The target is bacterial ribose 5-phosphate isomerase B.

Target sequence: MKIALGCDHIVTEIKDEVHQYLLSLGHEVIDCGTHDKERTHYPIYALKVAQHVANHSVERGIVICGTGVGISVSATKVKGTRVVLTRDAYTARMAREKYDANVLGMGGRIVGMGLMQEIIDTFLATKYTEKNTKFIQSIEQLETHKDVPQLEIFDEYLQRWEAGHYTDS

Starting nanobody, numbered sequentially along its chain: QVQLVESGGGLVQAGGSLRLSCAASGSISSIIVMGWYRQAPGKERELVAAIHLKFDRTYYADSVKGRFTISRDNAKNTVYLQMNSLKPEDTAVYYCAANLRGEAPLYWGQGTQVTVSS

Modelled complex:
Amino acid sequence: MKIALGCDHIVTEIKDEVHQYLLSLGHEVIDCGTHDKERTHYPIYALKVAQHVANHSVERGIVICGTGVGISVSATKVKGTRVVLTRDAYTARMAREKYDANVLGMGGRIVGMGLMQEIIDTFLATKYTEKNTKFIQSIEQLETHKDVPQLEIFDEYLQRWEAGHYTDS
Amino acid sequence: QVQLVESGGGLVQAGGSLRLSCAASGSISSIIVMGWYRQAPGKERELVAAIHLKFDRTYYADSVKGRFTISRDNAKNTVYLQMNSLKPEDTAVYYCAANLRGEAPLYWGQGTQVTVSS
Repeated sequence: MKIALGCDHIVTEIKDEVHQYLLSLGHEVIDCGTHDKERTHYPIYALKVAQHVANHSVERGIVICGTGVGISVSATKVKGTRVVLTRDAYTARMAREKYDANVLGMGGRIVGMGLMQEIIDTFLATKYTEKNTKFIQSIEQLETHKDVPQLEIFDEYLQRWEAGHYTDS
Repeated sequence: QVQLVESGGGLVQAGGSLRLSCAASGSISSIIVMGWYRQAPGKERELVAAIHLKFDRTYYADSVKGRFTISRDNAKNTVYLQMNSLKPEDTAVYYCAANLRGEAPLYWGQGTQVTVSS
């Protein structure tokens, strides 16, 4: 399966462990970063993953931050994503079965790797039931944007970051 | 902690078959994925086949699809790689590997040599 994977700097090592787990199952993984522990901004990586999902270059996205909240909320703003933030396999299964969720959000400081592997396994293995399409379409009608955002929306933030206008803490 | 012991490697003529076995011992209840990797001289180790032990989901590299089959024997905690229609390009050291729940690094067997003569 083709999977896009993204995280912020808080959980880079956890994302790398997830990356290796997905590869051990023969998945094709696009690692959108981040790739080091330098402070960064999680909406960037939410957008990178969400772009791949929305453009159909991957089948599923996985996004991880400290709690999973910020990166999941950010990913859900991108037209064409159906994001679930979860800490359990039952919710992951329901999101797949009923809502055709295509992006999984998790908190790397909230769930340990064993539970994370179980959530991932369930999310990737569970099929959509094909029974909620009209309800999903009603949810999608709440979206006001018609286009997938481009990474250039973060250019000013990145320039200010490089110039030292932001600090860690 | 698990130990993985491969067997069944050897020399075979092109078009022949071999069956590799990987016996797991130790903390075997923690194993969630078993896989076969191979490494030819001068090449990187590559994933050949994998099986998820909970869902029985299998993966095969494109180069071996239709020729190789991964399977397991639940009673013996053993995973097999049935290799049919072998080609000289399949010549490599074959490694068994396992993912354990909650652990990131793979556990590796010692490897077994498979040589396919033309």

All structures and binding effects described here are computed predictions, not laboratory measurements.

Q: The binder's R101, in CDR3, rests against target G114. What does R101Y do to predicted affinity?

A: It lowers it sharply, and the starting design remains the current lead. The model no longer places the binder with confidence. A rigid aromatic ring may fit poorly where a flexible, charged arginine can lie along the target.

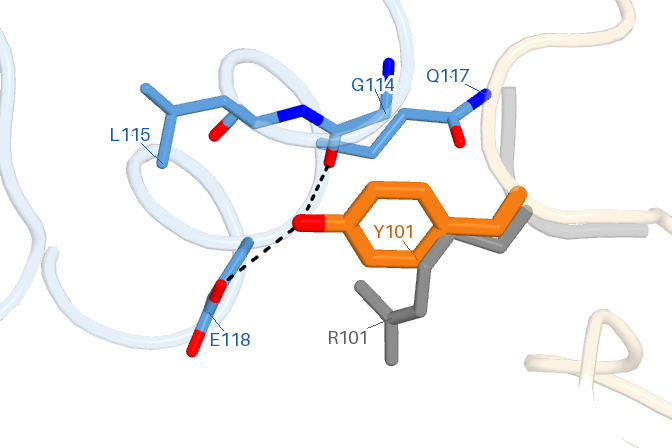
R101Y is shown with target G114, L115, Q117 and E118, with the old side chain gray, the new one orange and target residues blue. Only one of the repeated predictions is pictured each time, with dashes for its possible hydrogen bonds; some don't hold up in repeat predictions, and the text doesn't count them.

Q: In CDR3, L100 grazes target Q117 and P105 makes no lasting contact. Is the L100V+P105G variant predicted to be the better binder?

A: No, it is predicted to be comparable and is not kept. V100 still only brushes Q117 and G105 has no steady partner, so these side chains probably contribute little.

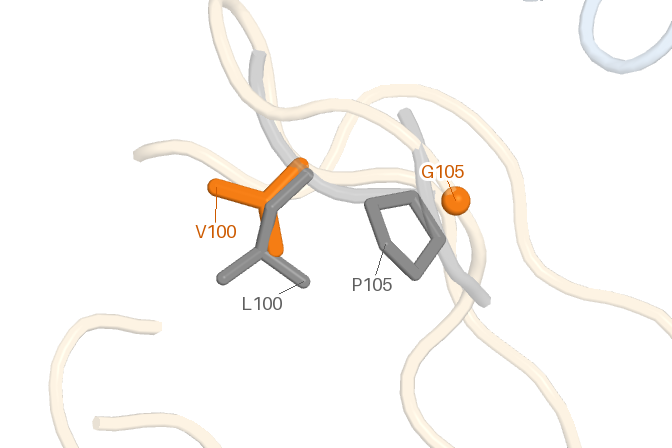
L100V+P105G is shown, with no target residue near enough to draw.

Q: F55, in CDR2, lies against target D121 and A125, while L100 skims Q117. Is F55Y+L100H likely to make the binder stickier?

A: No, likely far less sticky, with no reliable docking. The added hydroxyl at 55 could crowd the target helix, but the histidine may also be responsible.

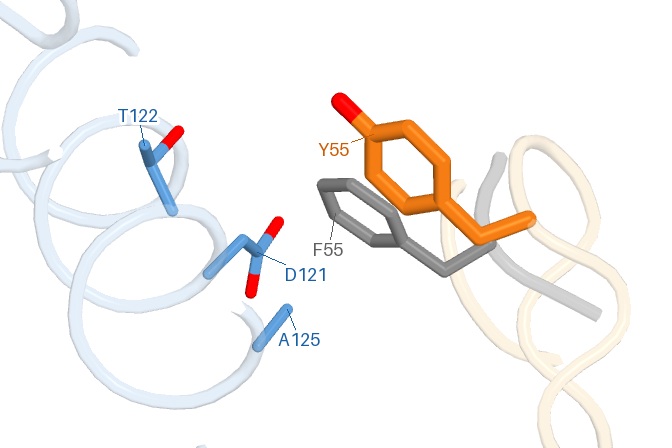
F55Y, laid onto the earlier design's pose, is shown with target D121, T122 and A125.

Q: N99, in CDR3, packs against target Y21 and hydrogen-bonds to S24. Is the binder predicted to be worse after N99P than the current lead?

A: Yes, much worse, and its placement becomes uncertain. Proline cannot supply the side-chain hydrogen bond, and its ring may also distort the base of the loop.

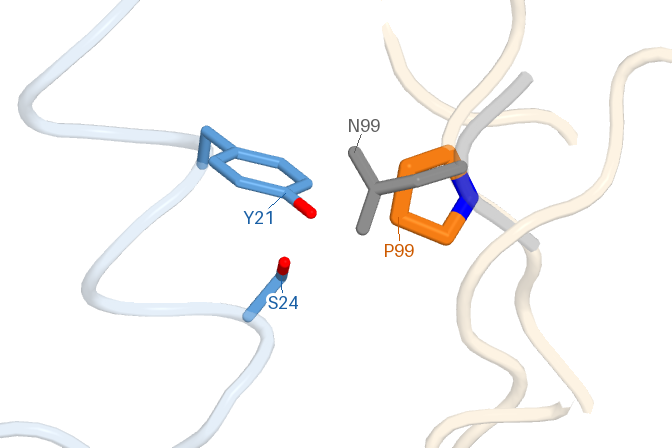
N99P, laid onto the earlier design's pose, is shown with target Y21 and S24.

Q: A104, in CDR3, touches target E17. Would dropping A104G from the panel mean missing a better binder?

A: No, predicted binding declines. G104 hardly reaches E17, although the binder's E103 gains a backbone hydrogen bond to target Q117. Losing the methyl group probably costs packing and loosens the loop.

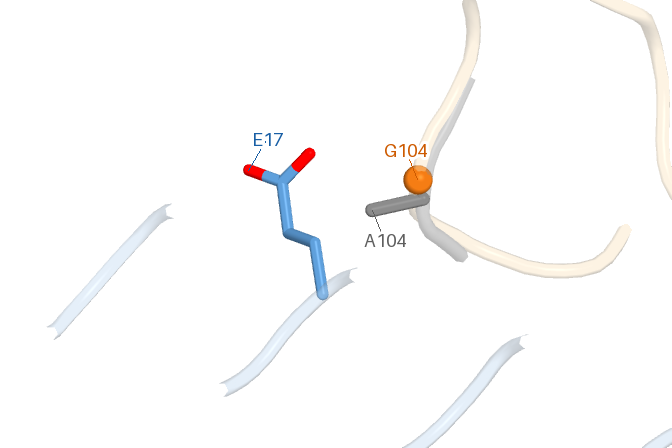
A104G is shown with target E17.

Q: R57, in CDR2, contacts target A125, and A104 contacts E17. What does R57I+A104V do to predicted affinity?

A: It raises it, and this variant becomes the current lead. I57 and V104 keep the same partners. Branched nonpolar side chains plausibly fit better against A125's methyl group and the carbon stem of E17, though neither substitution can be credited alone.

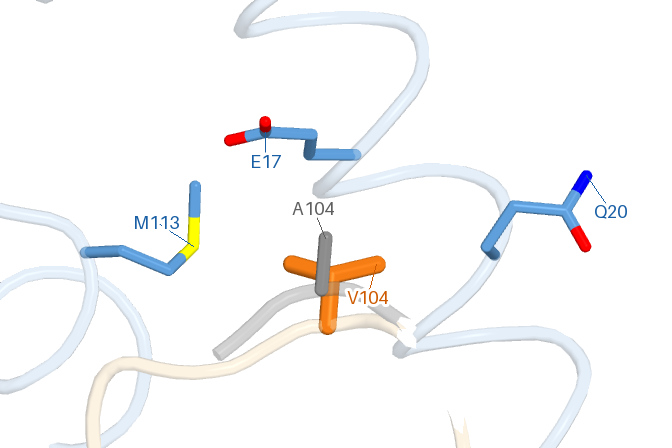
A104V is shown with target E17, Q20 and M113.

Q: I32, in CDR1, nestles against target Y21 and Q117. Is the I32S variant predicted to be the better binder?

A: No, it is predicted to be far worse, and the model finds no convincing complex. Serine is probably too small and polar to cover the tyrosine ring as isoleucine does.

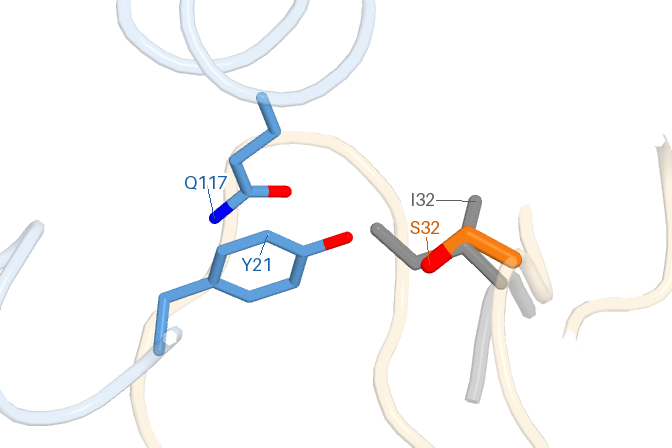
I32S is shown with target Y21 and Q117.

Q: H52, in CDR2, touches target L25 and hydrogen-bonds to D121, while N99 engages Y21 and S24. Is H52R+N99T likely to make the binder stickier?

A: No, likely much less sticky, without a dependable binding position. Arginine complements aspartate in charge but may be too long here, and threonine may fall short of S24. Either could explain the loss.

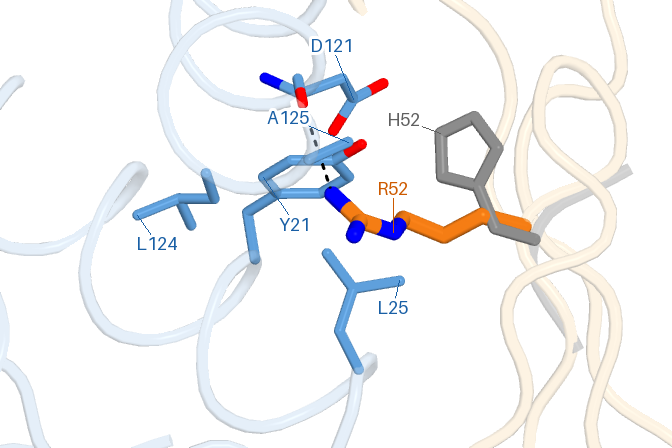
H52R is shown with target Y21, L25, D121, L124 and A125.

Q: In the current lead, E103 in CDR3 hydrogen-bonds through its backbone to target Q117. Is the binder predicted to be worse after E103D?

A: Yes, far worse. D103 retains that bond, while the binder's V33 loses contact with target Y21. The contacts do not readily explain so large a drop.

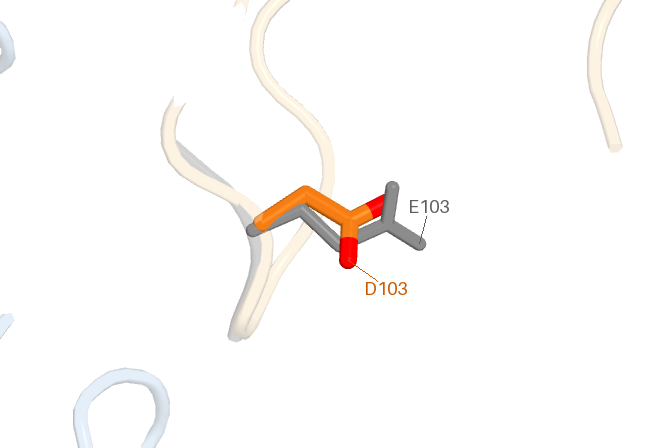
E103D is shown, with no target residue close enough to appear.

Q: K54, in CDR2, lightly touches target E118, and N99 contacts Y21 and S24. Would leaving out K54Q+N99Q mean missing a better binder?

A: No, predicted binding falls steeply. Q54 has no steady contact, Q99 keeps Y21 but loses the S24 hydrogen bond, and the binder's V33 parts from Y21. Both the longer amide and the loss of a positive charge near E118 may contribute.

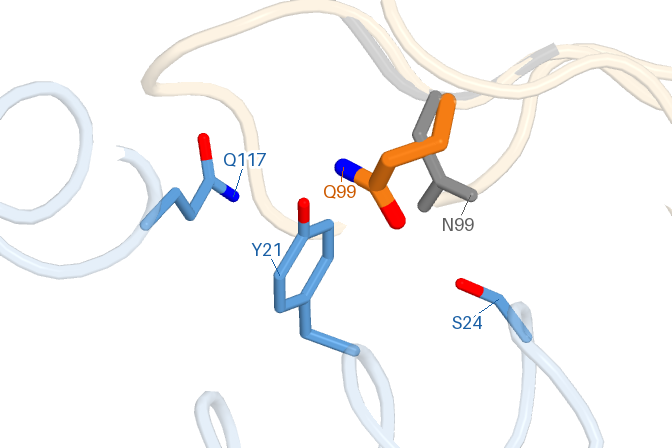
N99Q is shown with target Y21, S24 and Q117.

Q: V33, in CDR1, sits against target Y21 and L25. What does V33I do to predicted affinity?

A: It raises it, so V33I joins the current lead. I33 keeps both partners, and the binder's A50 now meets L25 too. The extra carbon seems to improve packing around this nonpolar patch.

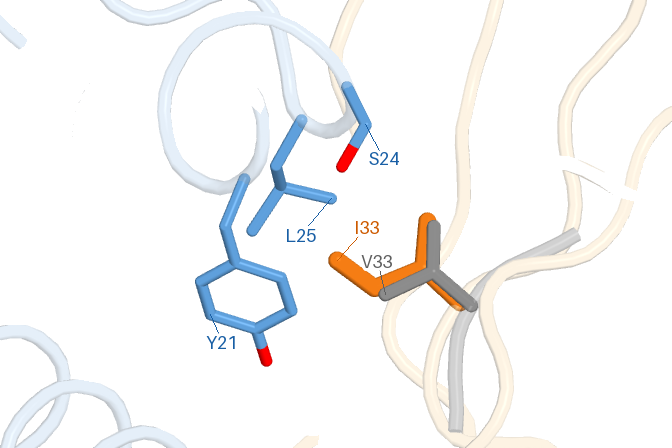
V33I is shown with target Y21, S24 and L25.

Q: H52 contacts target L25 and hydrogen-bonds to D121, and V104 now touches both E17 and M113. Is the H52G+V104L variant predicted to be the better binder?

A: No, it is predicted to be comparable, and the current lead stays. The binder docks differently, however, with G52 grazing target Q20 and L104 against K2, E28, V29 and I30. The tie therefore does not show that the original interface can spare H52.

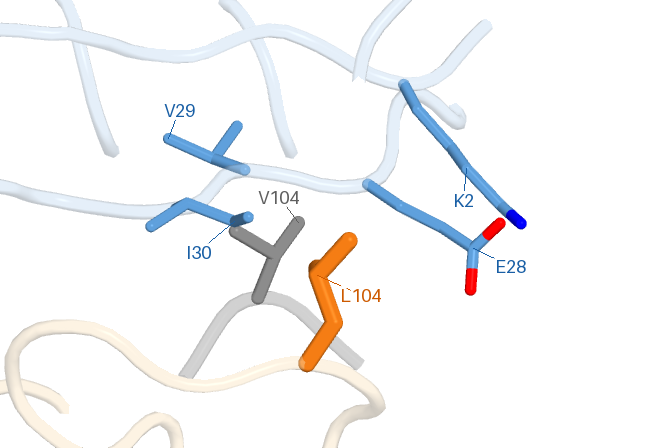
V104L is shown with target K2, E28, V29 and I30, with the old binder laid onto the new pose.

Q: Y59, in CDR2, covers target L25 and G26, and V104 lies against E17 and M113. Is Y59H+V104N likely to make the binder stickier?

A: No, likely far less sticky, and the docking becomes doubtful. Both substitutions put more polar groups at packing contacts, a plausible cost that cannot be assigned to either alone.

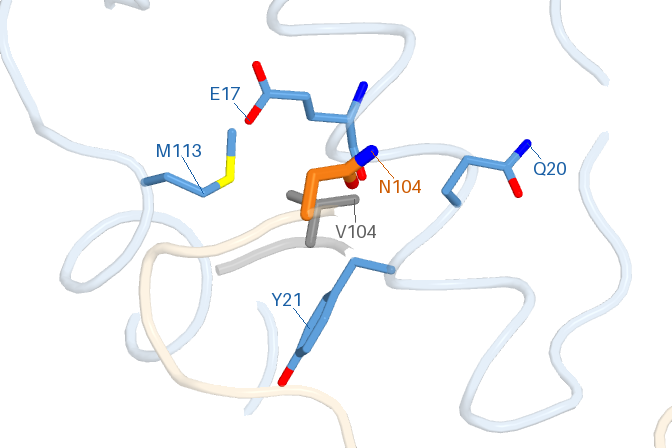
V104N is shown with target E17, Q20, Y21 and M113.

Q: I32 packs against target Y21 and Q117. Is the binder predicted to be worse after I32V than the current lead?

A: Yes, it is expected to bind worse. V32 only skims target Y21 and D121, and the binder's N99 loses its Y21 contact. Valine does less harm than serine did, suggesting that both nonpolar character and isoleucine's full reach matter.

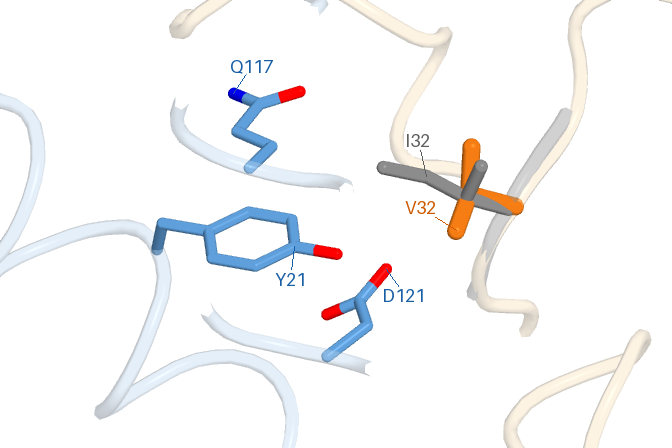
I32V is shown with target Y21, Q117 and D121.

Q: I33 contacts target Y21 and L25, and A50, in CDR2, also touches L25. Would dropping I33S+A50V from the panel mean missing a better binder?

A: Yes, it is predicted to bind better and becomes the current lead. S33 only brushes L25, while V50 packs against it. The binder's L106 gains target S24, and its H52 and Y59 lose L25. Since enlarging position 33 helped earlier, the pair may share one space, with valine at 50 replacing the bulk removed at 33. Neither substitution is tested alone.

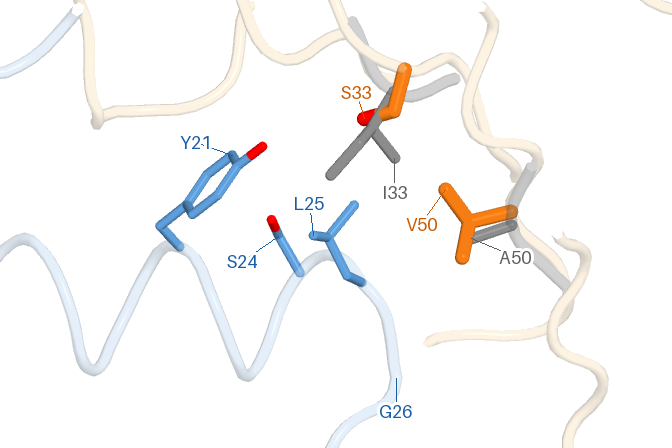
I33S+A50V is shown with target Y21, S24, L25 and G26.

Q: N99 touches target Y21 and hydrogen-bonds to S24, while L100 is just within reach of Q117. What does N99L+L100I do to predicted affinity?

A: It lowers it, so the variant is set aside. L99 packs against Y21, S24 and L25 but cannot form the side-chain hydrogen bond, and I100 remains marginal. The binder's V104 loses target M113, and L106 loses S24. Broader packing at 99 apparently fails to make up for these losses, though I100 may play a part.

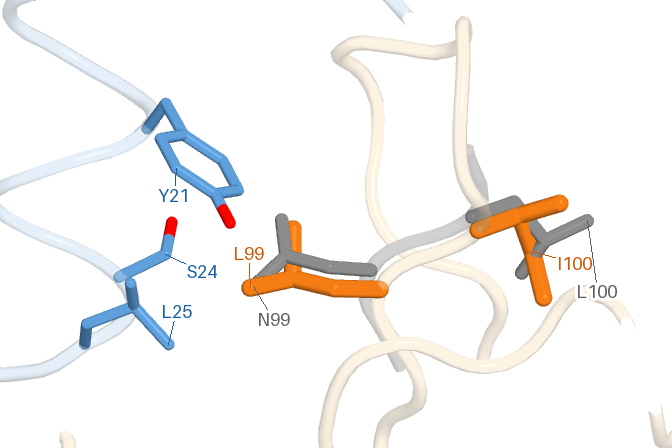
N99L+L100I is shown with target Y21, S24 and L25.

The best design overall carries V33S+A50V+R57I+A104V relative to the start. It is predicted to bind far better, with a confidently modelled interface.

Final sequence: QVQLVESGGGLVQAGGSLRLSCAASGSISSIISMGWYRQAPGKERELVAVIHLKFDITYYADSVKGRFTISRDNAKNTVYLQMNSLKPEDTAVYYCAANLRGEVPLYWGQGTQVTVSS

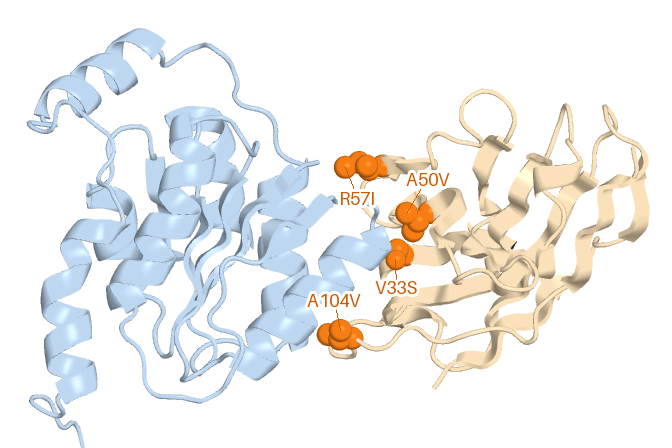
The whole final complex is shown with the target pale blue, the binder pale orange and the side chains that differ from the start as orange spheres.

The predictions favor nonpolar packing on this largely helical target surface, supported by well-placed polar contacts. The binder's I32 covers target Y21 and Q117. Target L25 wants nonpolar bulk from binder position 33 or 50, best supplied here by V50 paired with S33. F55 and I57 cover target A125, Y59 rests on G26, V104 meets E17 and M113, and L106 touches S24.

Among polar contacts, the predictions favor the binder's N99 bonding to target S24, since every variant replacing it fares worse. In the final model, binder H52 hydrogen-bonds to target D121, K54 forms a salt bridge with E118, and R101 bonds to the backbone of G114. The backbones of binder G102 and E103 hold target Q117.

The predictions argue against shrinking the binder's I32 or placing proline at 99, tyrosine at 101, aspartate at 103 or glycine at 104. More polar residues at 55, 59 and 104 also look unfavorable, though that evidence comes only from paired substitutions.